# Reshaping a nanobody against kinase-associated lipoprotein B

The target is kinase-associated lipoprotein B from Mammaliicoccus.

Target sequence: MLYQFPHKTGQYVVEIIDEKGEEKLIQVLAVLKHPRQGDIHNPNEVENVFFHERKALSKYEKRYTSPQFLKEYTLELPDYISSLKSALNELEDKMSKRDNAYSKEALKCIQQLKLDYERQYKTNF

Starting nanobody, numbered sequentially along the chain: QVQLVESGGGSVQAGGSLRLSCAASGSEFILLNLGWFRQAPGKEREGVAALNYLEGKTYYADSVKGRFTVSLDNAKNTVYLQMNSLKPEDTALYYCAADDWYSSSGLSAELYDYWGQGTQVTVSA

The two are predicted to dock like this:
Amino acid sequence: MLYQFPHKTGQYVVEIIDEKGEEKLIQVLAVLKHPRQGDIHNPNEVENVFFHERKALSKYEKRYTSPQFLKEYTLELPDYISSLKSALNELEDKMSKRDNAYSKEALKCIQQLKLDYERQYKTNF
Amino acid sequence: QVQLVESGGGSVQAGGSLRLSCAASGSEFILLNLGWFRQAPGKEREGVAALNYLEGKTYYADSVKGRFTVSLDNAKNTVYLQMNSLKPEDTALYYCAADDWYSSSGLSAELYDYWGQGTQVTVSA
């Protein structure tokens, strides 16, 4: 059974691989939404914040979560690298359509992420 | 495609109450931020109330605190705005908005990706 899982670093397709009490142990299979760039606690701010690039969770990365945050995923499971490319491109497209200081900084992070992912996965992004 | 459909608008006397509903459908992603915005004739759109599902955090404009309550019914994918002690200055077109990012979007309209068509609220003196 596949699930959609929201996380502070994006949204993902996951599967449950174990349980601990009321929590589920899930592992990442694909990326649906790439993380926003910048400071998690000061979203869309650039002034007086530490503006960081943020990577999506890797394939098979594991987390515990409450089952209330899991929604059944009934679509086909995409290839992890293909899903990561698509999610990053979607974020890039969204930031490119905005004309503000935040989106400009986010685009810089996205360009660096493409280089980082190219090195990690040995394919163009 | 994500569709947001507002309902529950209408005319009411000052001091009365209305409950707005916004039904969400068609999302490939879990909608994490849901908000209500309003625009009166000749004025700029302003944030009214919002919530973040993942963090459980709510936001209210100062002008509506104590009178309006935003809530979510997960089973129905519906967000509500309970409006009590209505005033003529609450007269406006009310919009539902949503996005699927983990971090709170609060009352910042620019952060919301999906918008409804609006429902009119008219408060008579």
């Amino acid at each position: 059974m596949l699930y959609q899982f929201p996380h502070k670093t994006g949204q993902y397709v996951v599967e449950i691989i174990d349980e601990k009490g009321e929590e589920k142990l899930i592992q990442v299979l694909a990326v649906l939404k790439h993380p926003r760039q910048g400071d998690i606690h000061n979203p869309n701010e650039v002034e007086n914040v530490f503006f960081h690039e943020r990577k999506a969770l890797s394939k098979y990365e594991k987390r515990y979560t409450s089952p209330q945050f899991l929604k059944e995923y009934t679509l086909e499971l995409p290839d992890y690298i293909s899903s990561l490319k698509s999610a990053l491109n979607e974020l890039e497209d969204k930031m490119s359509k905005r004309d503000n200081a935040y989106s400009k900084e986010a685009l810089k992070c996205i360009q660096q992420l493409k280089l980082d992912y190219e090195r990690q996965y040995k394919t163009n992004f | 495609q994500v569709q947001l459909v507002e309902s529950g608008g209408g005319s009411v006397q000052a001091g009365g109450s209305l409950r707005l509903s916004c039904a969400a459908s068609g999302s490939e992603f879990i909608l994490l931020n849901l908000g209500w915005f309003r625009q009166a004739p000749g004025k700029e759109r302003e944030g009214v109330a919002a919530l973040n599902y993942l963090e459980g955090k709510t936001y209210y404009a100062d002008s509506v605190k104590g009178r309006f309550t935003v809530s979510l019914d997960n089973a129905k994918n519906t967000v509500y705005l309970q409006m009590n002690s209505l005033k003529p200055e609450d007269t406006a077109l009310y919009y539902c908005a949503a996005d699927d990012w983990y971090s709170s979007s609060g009352l910042s309209a620019e952060l919301y990706d999906y918008w409804g068509q609006g429902t009119q609220v008219t408060v008579s003196a």

Nobody has measured binding here: the structures and the outcomes alike are computed by a structure prediction model.

## 1. F29E

What happens if F29, in the binder's CDR1, becomes a glutamate? The F29E variant ranks about level with the starting design, which stays the reference. F29 packs against the target's K33, whereas E29 makes only light contact with Q4, K33 and K71. Nearby, the backbone of E28 trades its hydrogen bond to Q4 for one to K71, S105 gains a hydrogen bond to R36, and Y53 loses one to the backbone of Q68. Perhaps a negative charge near two lysines makes up for the lost packing.

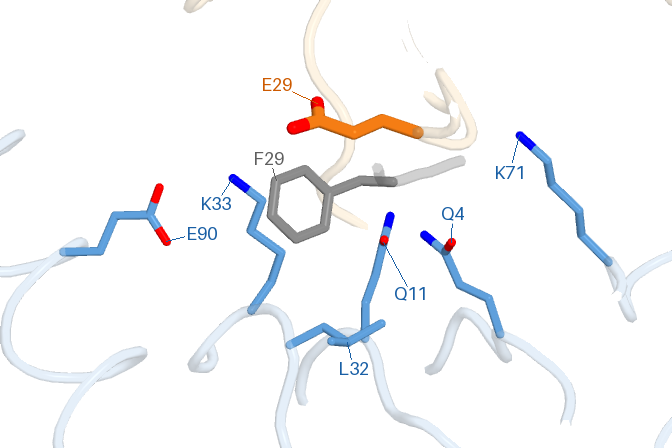
F29E in close-up, with the old side chain gray, the new one orange and target residues blue, among them Q4, K33 and K71. Here and below, any dashes link polar atoms that lie close in one sampled model; the text counts only contacts that most of the models share.

## 2. F29L + L32Y + D99N + L111V

Now four swaps at once: F29L and L32Y in CDR1, D99N and L111V in CDR3. How does the combination fare? It ranks lower, and the reference is unchanged. In the reference, F29 packs on K33, L32 on P6 and L111 on N44, while D99 only grazes R36. The variant gets no dependable placement on the target, so its contacts can't be read, and nothing separates the four swaps.

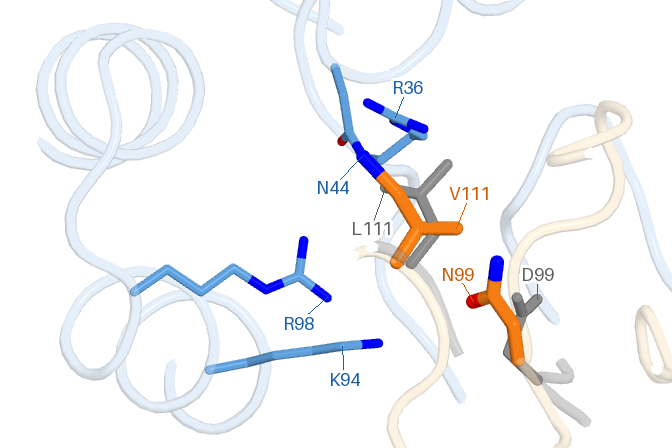
L111V and D99N in close-up, with target residues R36, N44, K94 and R98.

## 3. I30L

I30 sits in CDR1. Does it matter if isoleucine becomes its isomer, leucine? The I30L variant is predicted to bind better, and it becomes the reference. Yet position 30 keeps the same contacts: packing on Q4, P6 and K71, and a backbone hydrogen bond to Q11. The gains lie elsewhere, where W101 now packs on K33 and S104 hydrogen-bonds to the backbone of I40. Why a change of shape at 30 would bring those about, the contacts don't say.

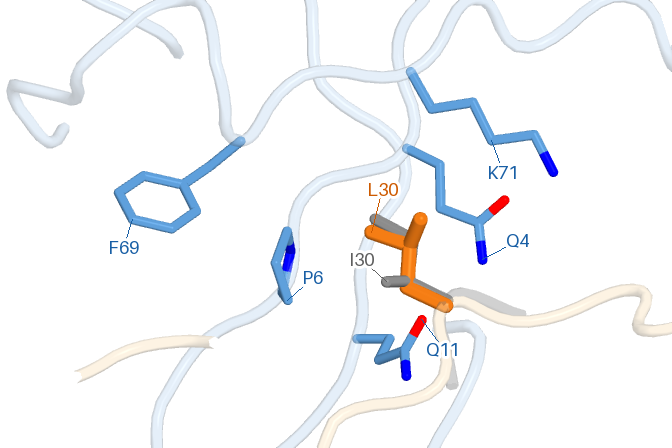
I30L in close-up, with target residues Q4, P6, Q11, F69 and K71.

## 4. Y102W

What if the binder's Y102, in CDR3, is exchanged for the larger tryptophan? This swap is expected to hurt badly, so the I30L design remains the reference. The tyrosine packs on the target's K8. With tryptophan, the model finds no placement it can trust, which leaves no new contacts to compare and no clear reason for the drop.

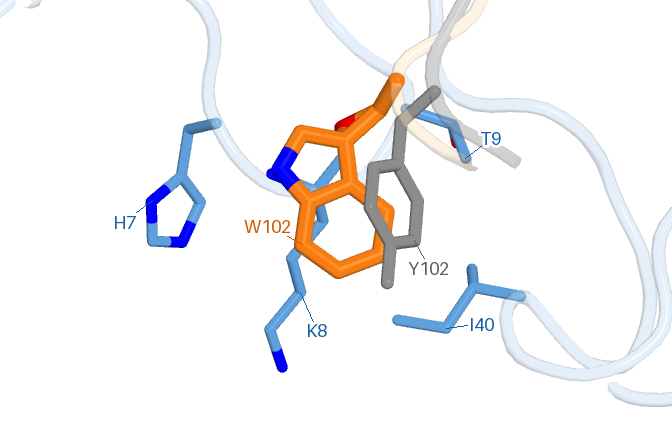
Y102W in close-up, with target residues H7, K8, T9 and I40.

## 5. W101Y + S104D

Consider two CDR3 swaps together, W101Y and S104D. Is the pair tolerated? It ranks far lower, and the reference stands. W101 packs on K33, R36, L91 and K94 and hydrogen-bonds to the backbone of H34, while S104 hydrogen-bonds to the backbone of I40 and H41. Both residues are therefore busy before the change. Afterwards the pose is too uncertain to interpret, and the pair can't be split into separate effects.

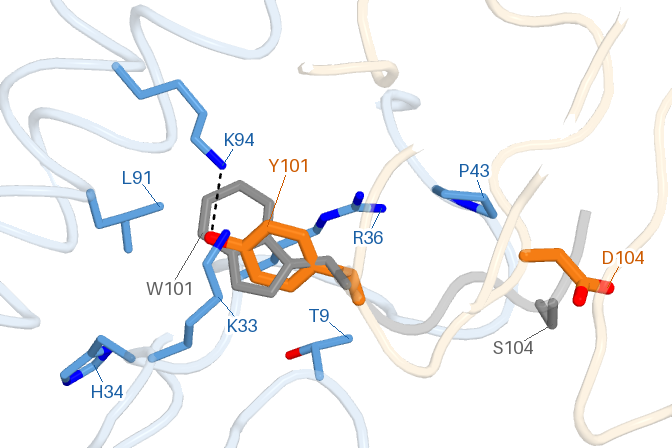
W101Y and S104D in close-up, with target residues including K33, H34, R36, L91 and K94.

## 6. Y53V

Y53 belongs to CDR2. Can a small valine stand in for it? Y53V is predicted to bind worse, and the reference is kept. The tyrosine packs on F69 and hydrogen-bonds to the backbone of Q68; V53 merely brushes F69. The likely reason is that valine has neither an aromatic ring nor a hydroxyl. Other contacts shift too: E28 loses its backbone hydrogen bond to Q4, S104 loses its bond to the backbone of I40, and W101 leaves K94 while picking up H34 and P35.

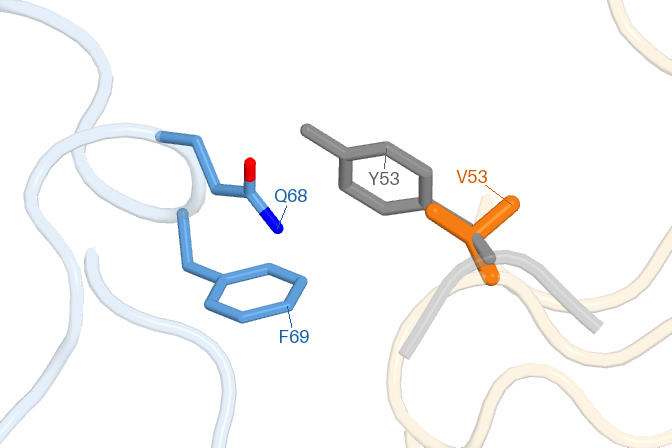
Y53V in close-up, with target residues Q68 and F69.

## 7. D99S + W101E

Back in CDR3, what do D99S and W101E do as a pair? Together they rank higher, and this variant is the new reference. D99 only grazes K94, and S99 has no steady contact with the target. E101 gives up the tryptophan's broad packing and its hydrogen bond, but forms salt bridges with R36 and K94. E110 also gains a backbone hydrogen bond to N44. An acid facing two basic residues is a plausible source of the gain, though the pair leaves each swap's share unknown.

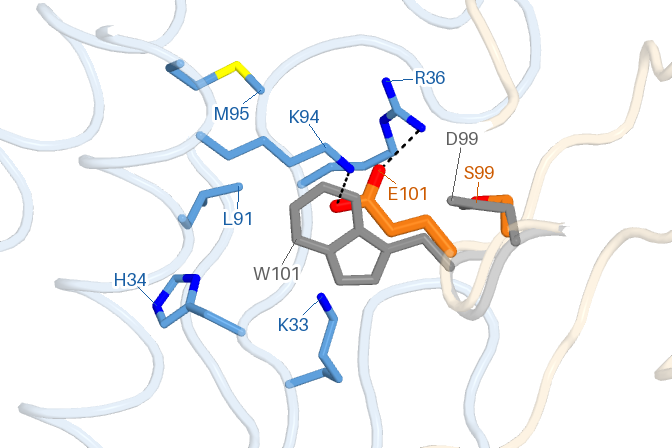
W101E and D99S in close-up, with target residues including K33, R36, L91 and K94.

## 8. F29R + D100Y

What if F29R in CDR1 is joined by D100Y in CDR3? The variant is expected to hurt severely, and the reference holds. F29 packs on L32 and K33. D100 packs on K33 as well, forms a salt bridge with it, and makes a backbone hydrogen bond to Q11. The new pose can't be relied on. One reading is that the pair adds a positive charge and removes a negative one close to a lysine, but the two swaps aren't tested apart.

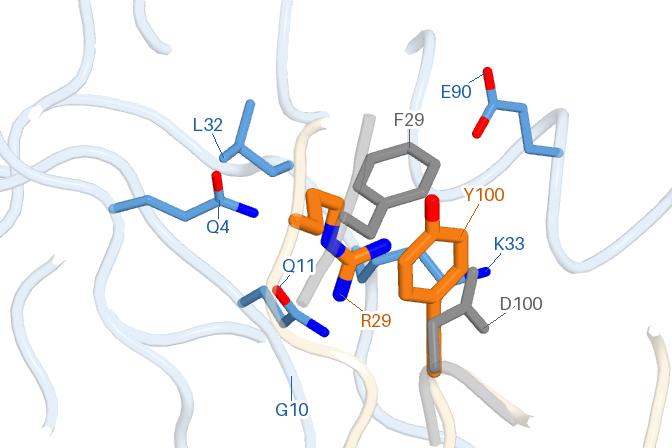
F29R and D100Y laid onto the earlier design's pose, with target residues including Q11, L32 and K33.

## 9. E28L + Y102W

Y102W returns, this time on the newer reference and with E28L in CDR1. Does the new setting change its fate? It doesn't: the variant ranks far lower and is set aside. E28 makes a backbone hydrogen bond to Q4, and the binder's Y102 packs on K8 and I40. Once more no trustworthy pose emerges, so the contacts can't explain the fall or assign it to either swap.

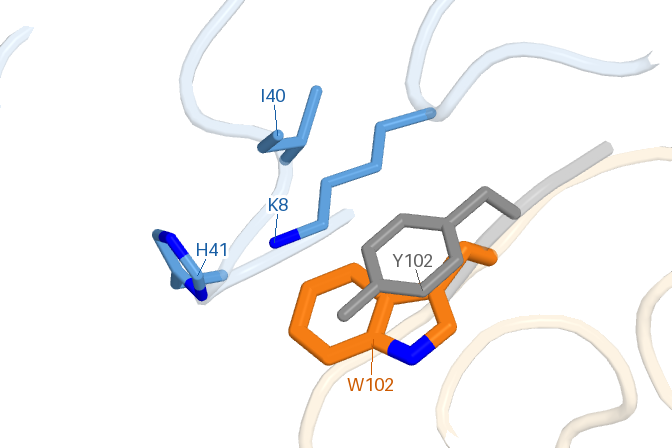
Y102W laid onto the earlier design's pose, with target residues K8, I40 and H41.

## 10. E28T + D100Y + S104T + E110I

Four swaps again: E28T in CDR1, then D100Y, S104T and E110I in CDR3. What becomes of the interface? The variant is predicted to bind worse, and the reference stays. T28 loses the backbone hydrogen bond to Q4. Y100 keeps its backbone bond to Q11 and its packing on K33, but not the salt bridge, since tyrosine lacks aspartate's charge. T104 hydrogen-bonds to the backbone of H41. I110 swaps a backbone bond to N44 for one to R98 and packs on both residues. S105 reaches P43, while L30 leaves Q4. With gains and losses mixed, no single swap can be blamed.

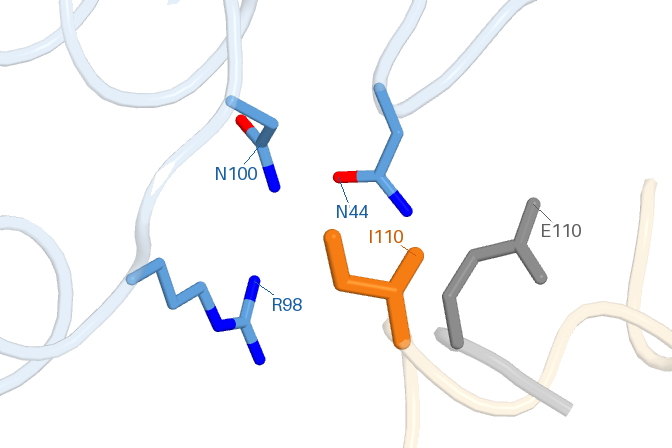
E110I in close-up, with target residues N44, R98 and N100.

## 11. L30F

Position 30 in CDR1 now holds leucine. What does a phenylalanine do there? L30F ranks far higher and becomes the reference. F30 retains everything the leucine had, namely packing on Q4, P6 and K71 and the backbone hydrogen bond to Q11, and adds F69. S105 also comes to pack on P43. The larger aromatic side chain probably covers more of this greasy patch.

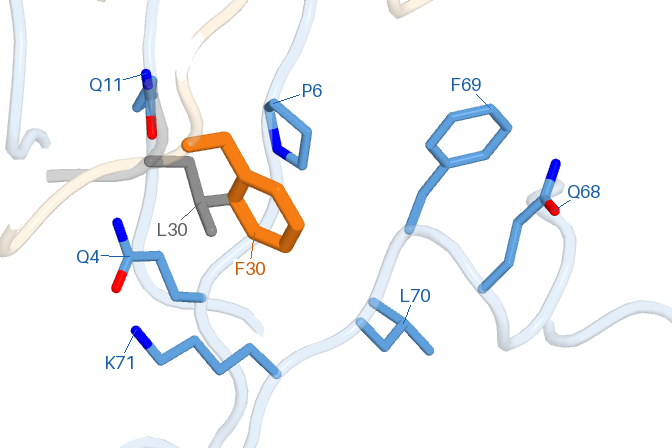
L30F in close-up, with target residues including Q4, P6, Q11, F69 and K71.

## 12. F30N

And if the same position turns polar, with F30N? The variant ranks lower, so F30 stays in the reference. N30 still packs on P6 and keeps the backbone hydrogen bond to Q11, but contact with Q4, F69 and K71 is gone. Asparagine is smaller and polar, which likely suits this surface poorly.

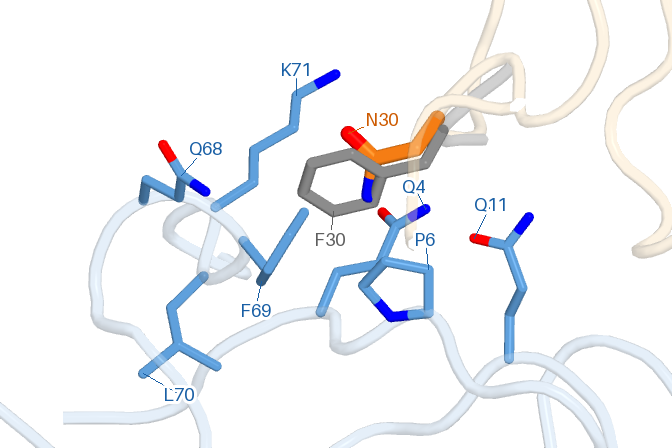
F30N in close-up, with target residues including Q4, P6, Q11, F69 and K71.

## 13. F29H + S105M

How do F29H in CDR1 and S105M in CDR3 behave together? There is no real difference in rank, and the reference is retained. H29 packs on L32 and K33 just as F29 does, perhaps because histidine is also a flat aromatic ring. S105 packs on P43, and M105 touches it only lightly.

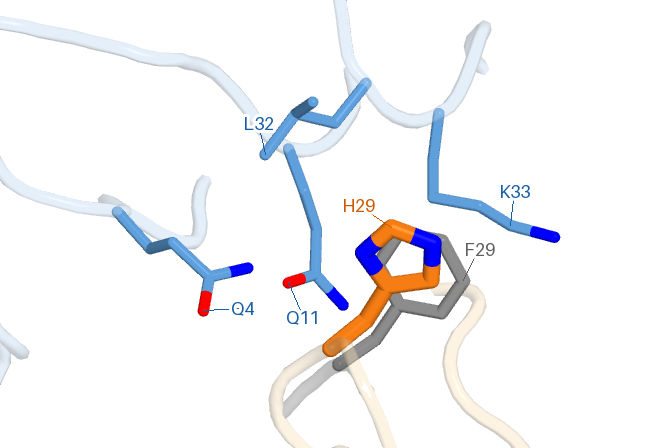
F29H in close-up, with target residues Q4, Q11, L32 and K33.

## 14. L54T + Y102H

Next, L54T in CDR2 is paired with Y102H in CDR3. Can the interface absorb both? The pair is predicted to bind much worse, and the reference doesn't move. L54 packs on P6, H7, K8 and F69, and the binder's Y102 on K8 and I40. The variant's own pose is unreliable. Threonine is smaller and more polar than leucine, which may weaken that packing, but Y102H could equally be responsible.

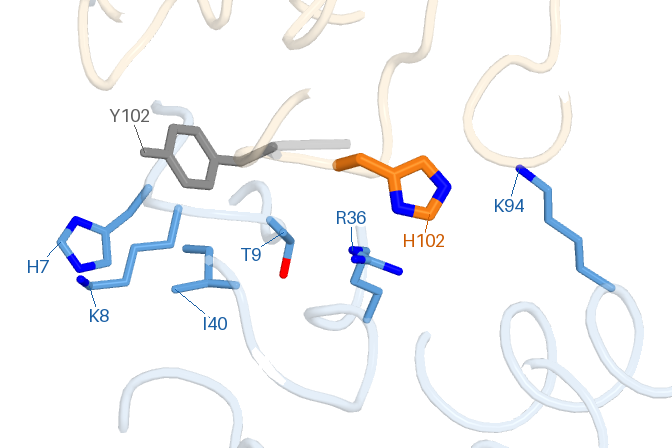
Y102H in close-up, with target residues including H7, K8, R36 and I40.

## 15. N33L + Y102W + S105G + L111F

Finally, N33L in CDR1 joins Y102W, S105G and L111F in CDR3. What does this mixture do? It ranks higher and becomes the reference. L33 lightly touches R36, where N33 had no steady contact. W102 keeps K8, drops I40 and gains a backbone hydrogen bond to R36. G105 makes only light contact with D39, I40 and P43. L111 packs on P43 alone, whereas F111 packs on R36, D39, I40 and the target's own Y102, with a backbone bond to R36. Around them, S99 and the backbone of E101 hydrogen-bond to R36, and S103 packs on it. The bigger aromatic at 111 plausibly covers more surface, but the gain belongs to the four swaps jointly.

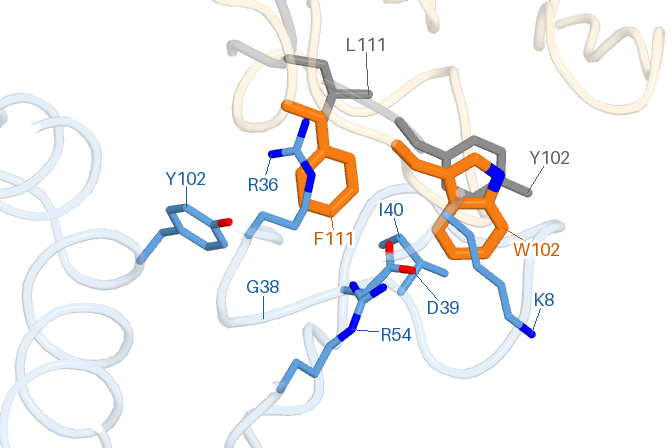
L111F and Y102W in close-up, with target residues including K8, R36, D39, I40 and Y102.

This last variant is the best overall, and is predicted to bind far better than the starting design.

Final nanobody: QVQLVESGGGSVQAGGSLRLSCAASGSEFFLLLLGWFRQAPGKEREGVAALNYLEGKTYYADSVKGRFTVSLDNAKNTVYLQMNSLKPEDTALYYCAASDEWSSGGLSAEFYDYWGQGTQVTVSA

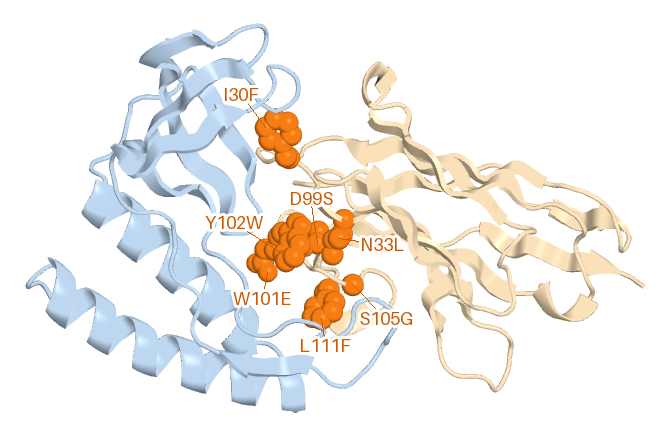
The whole final complex, target pale blue and binder pale orange, with side chains that differ from the start as orange spheres.

## What this target wants from a binder

The predictions favor a greasy, preferably aromatic side chain at position 30, set against P6, F69 and K71. This is the clearest lesson, because single swaps support it: phenylalanine ranks above leucine, leucine above isoleucine, and asparagine falls below phenylalanine. Y53 belongs to the same region, and valine is a poor substitute there. L54 also packs here, though its replacement was tried only alongside another swap.

The basic residues K33, R36, K94 and R98 call for acids. D100 pairs with K33, E101 with R36 and K94, and D113, never varied, with K94 and R98. Both variants that lose D100 rank lower, but each carries other swaps. Position 29 is forgiving: glutamate alone, or histidine with S105M, changes little. Arginine there, tried only with D100Y, looks risky beside K33.

Position 102 depends on its setting. Tryptophan fails alone and with E28L, yet appears in the best design beside N33L, S105G and L111F, so it is best judged in company. A phenylalanine at 111 looks promising on the same terms. What the predictions advise against is a small polar residue at 30, a small aliphatic one at 53, and giving up acids that face the target's basic residues.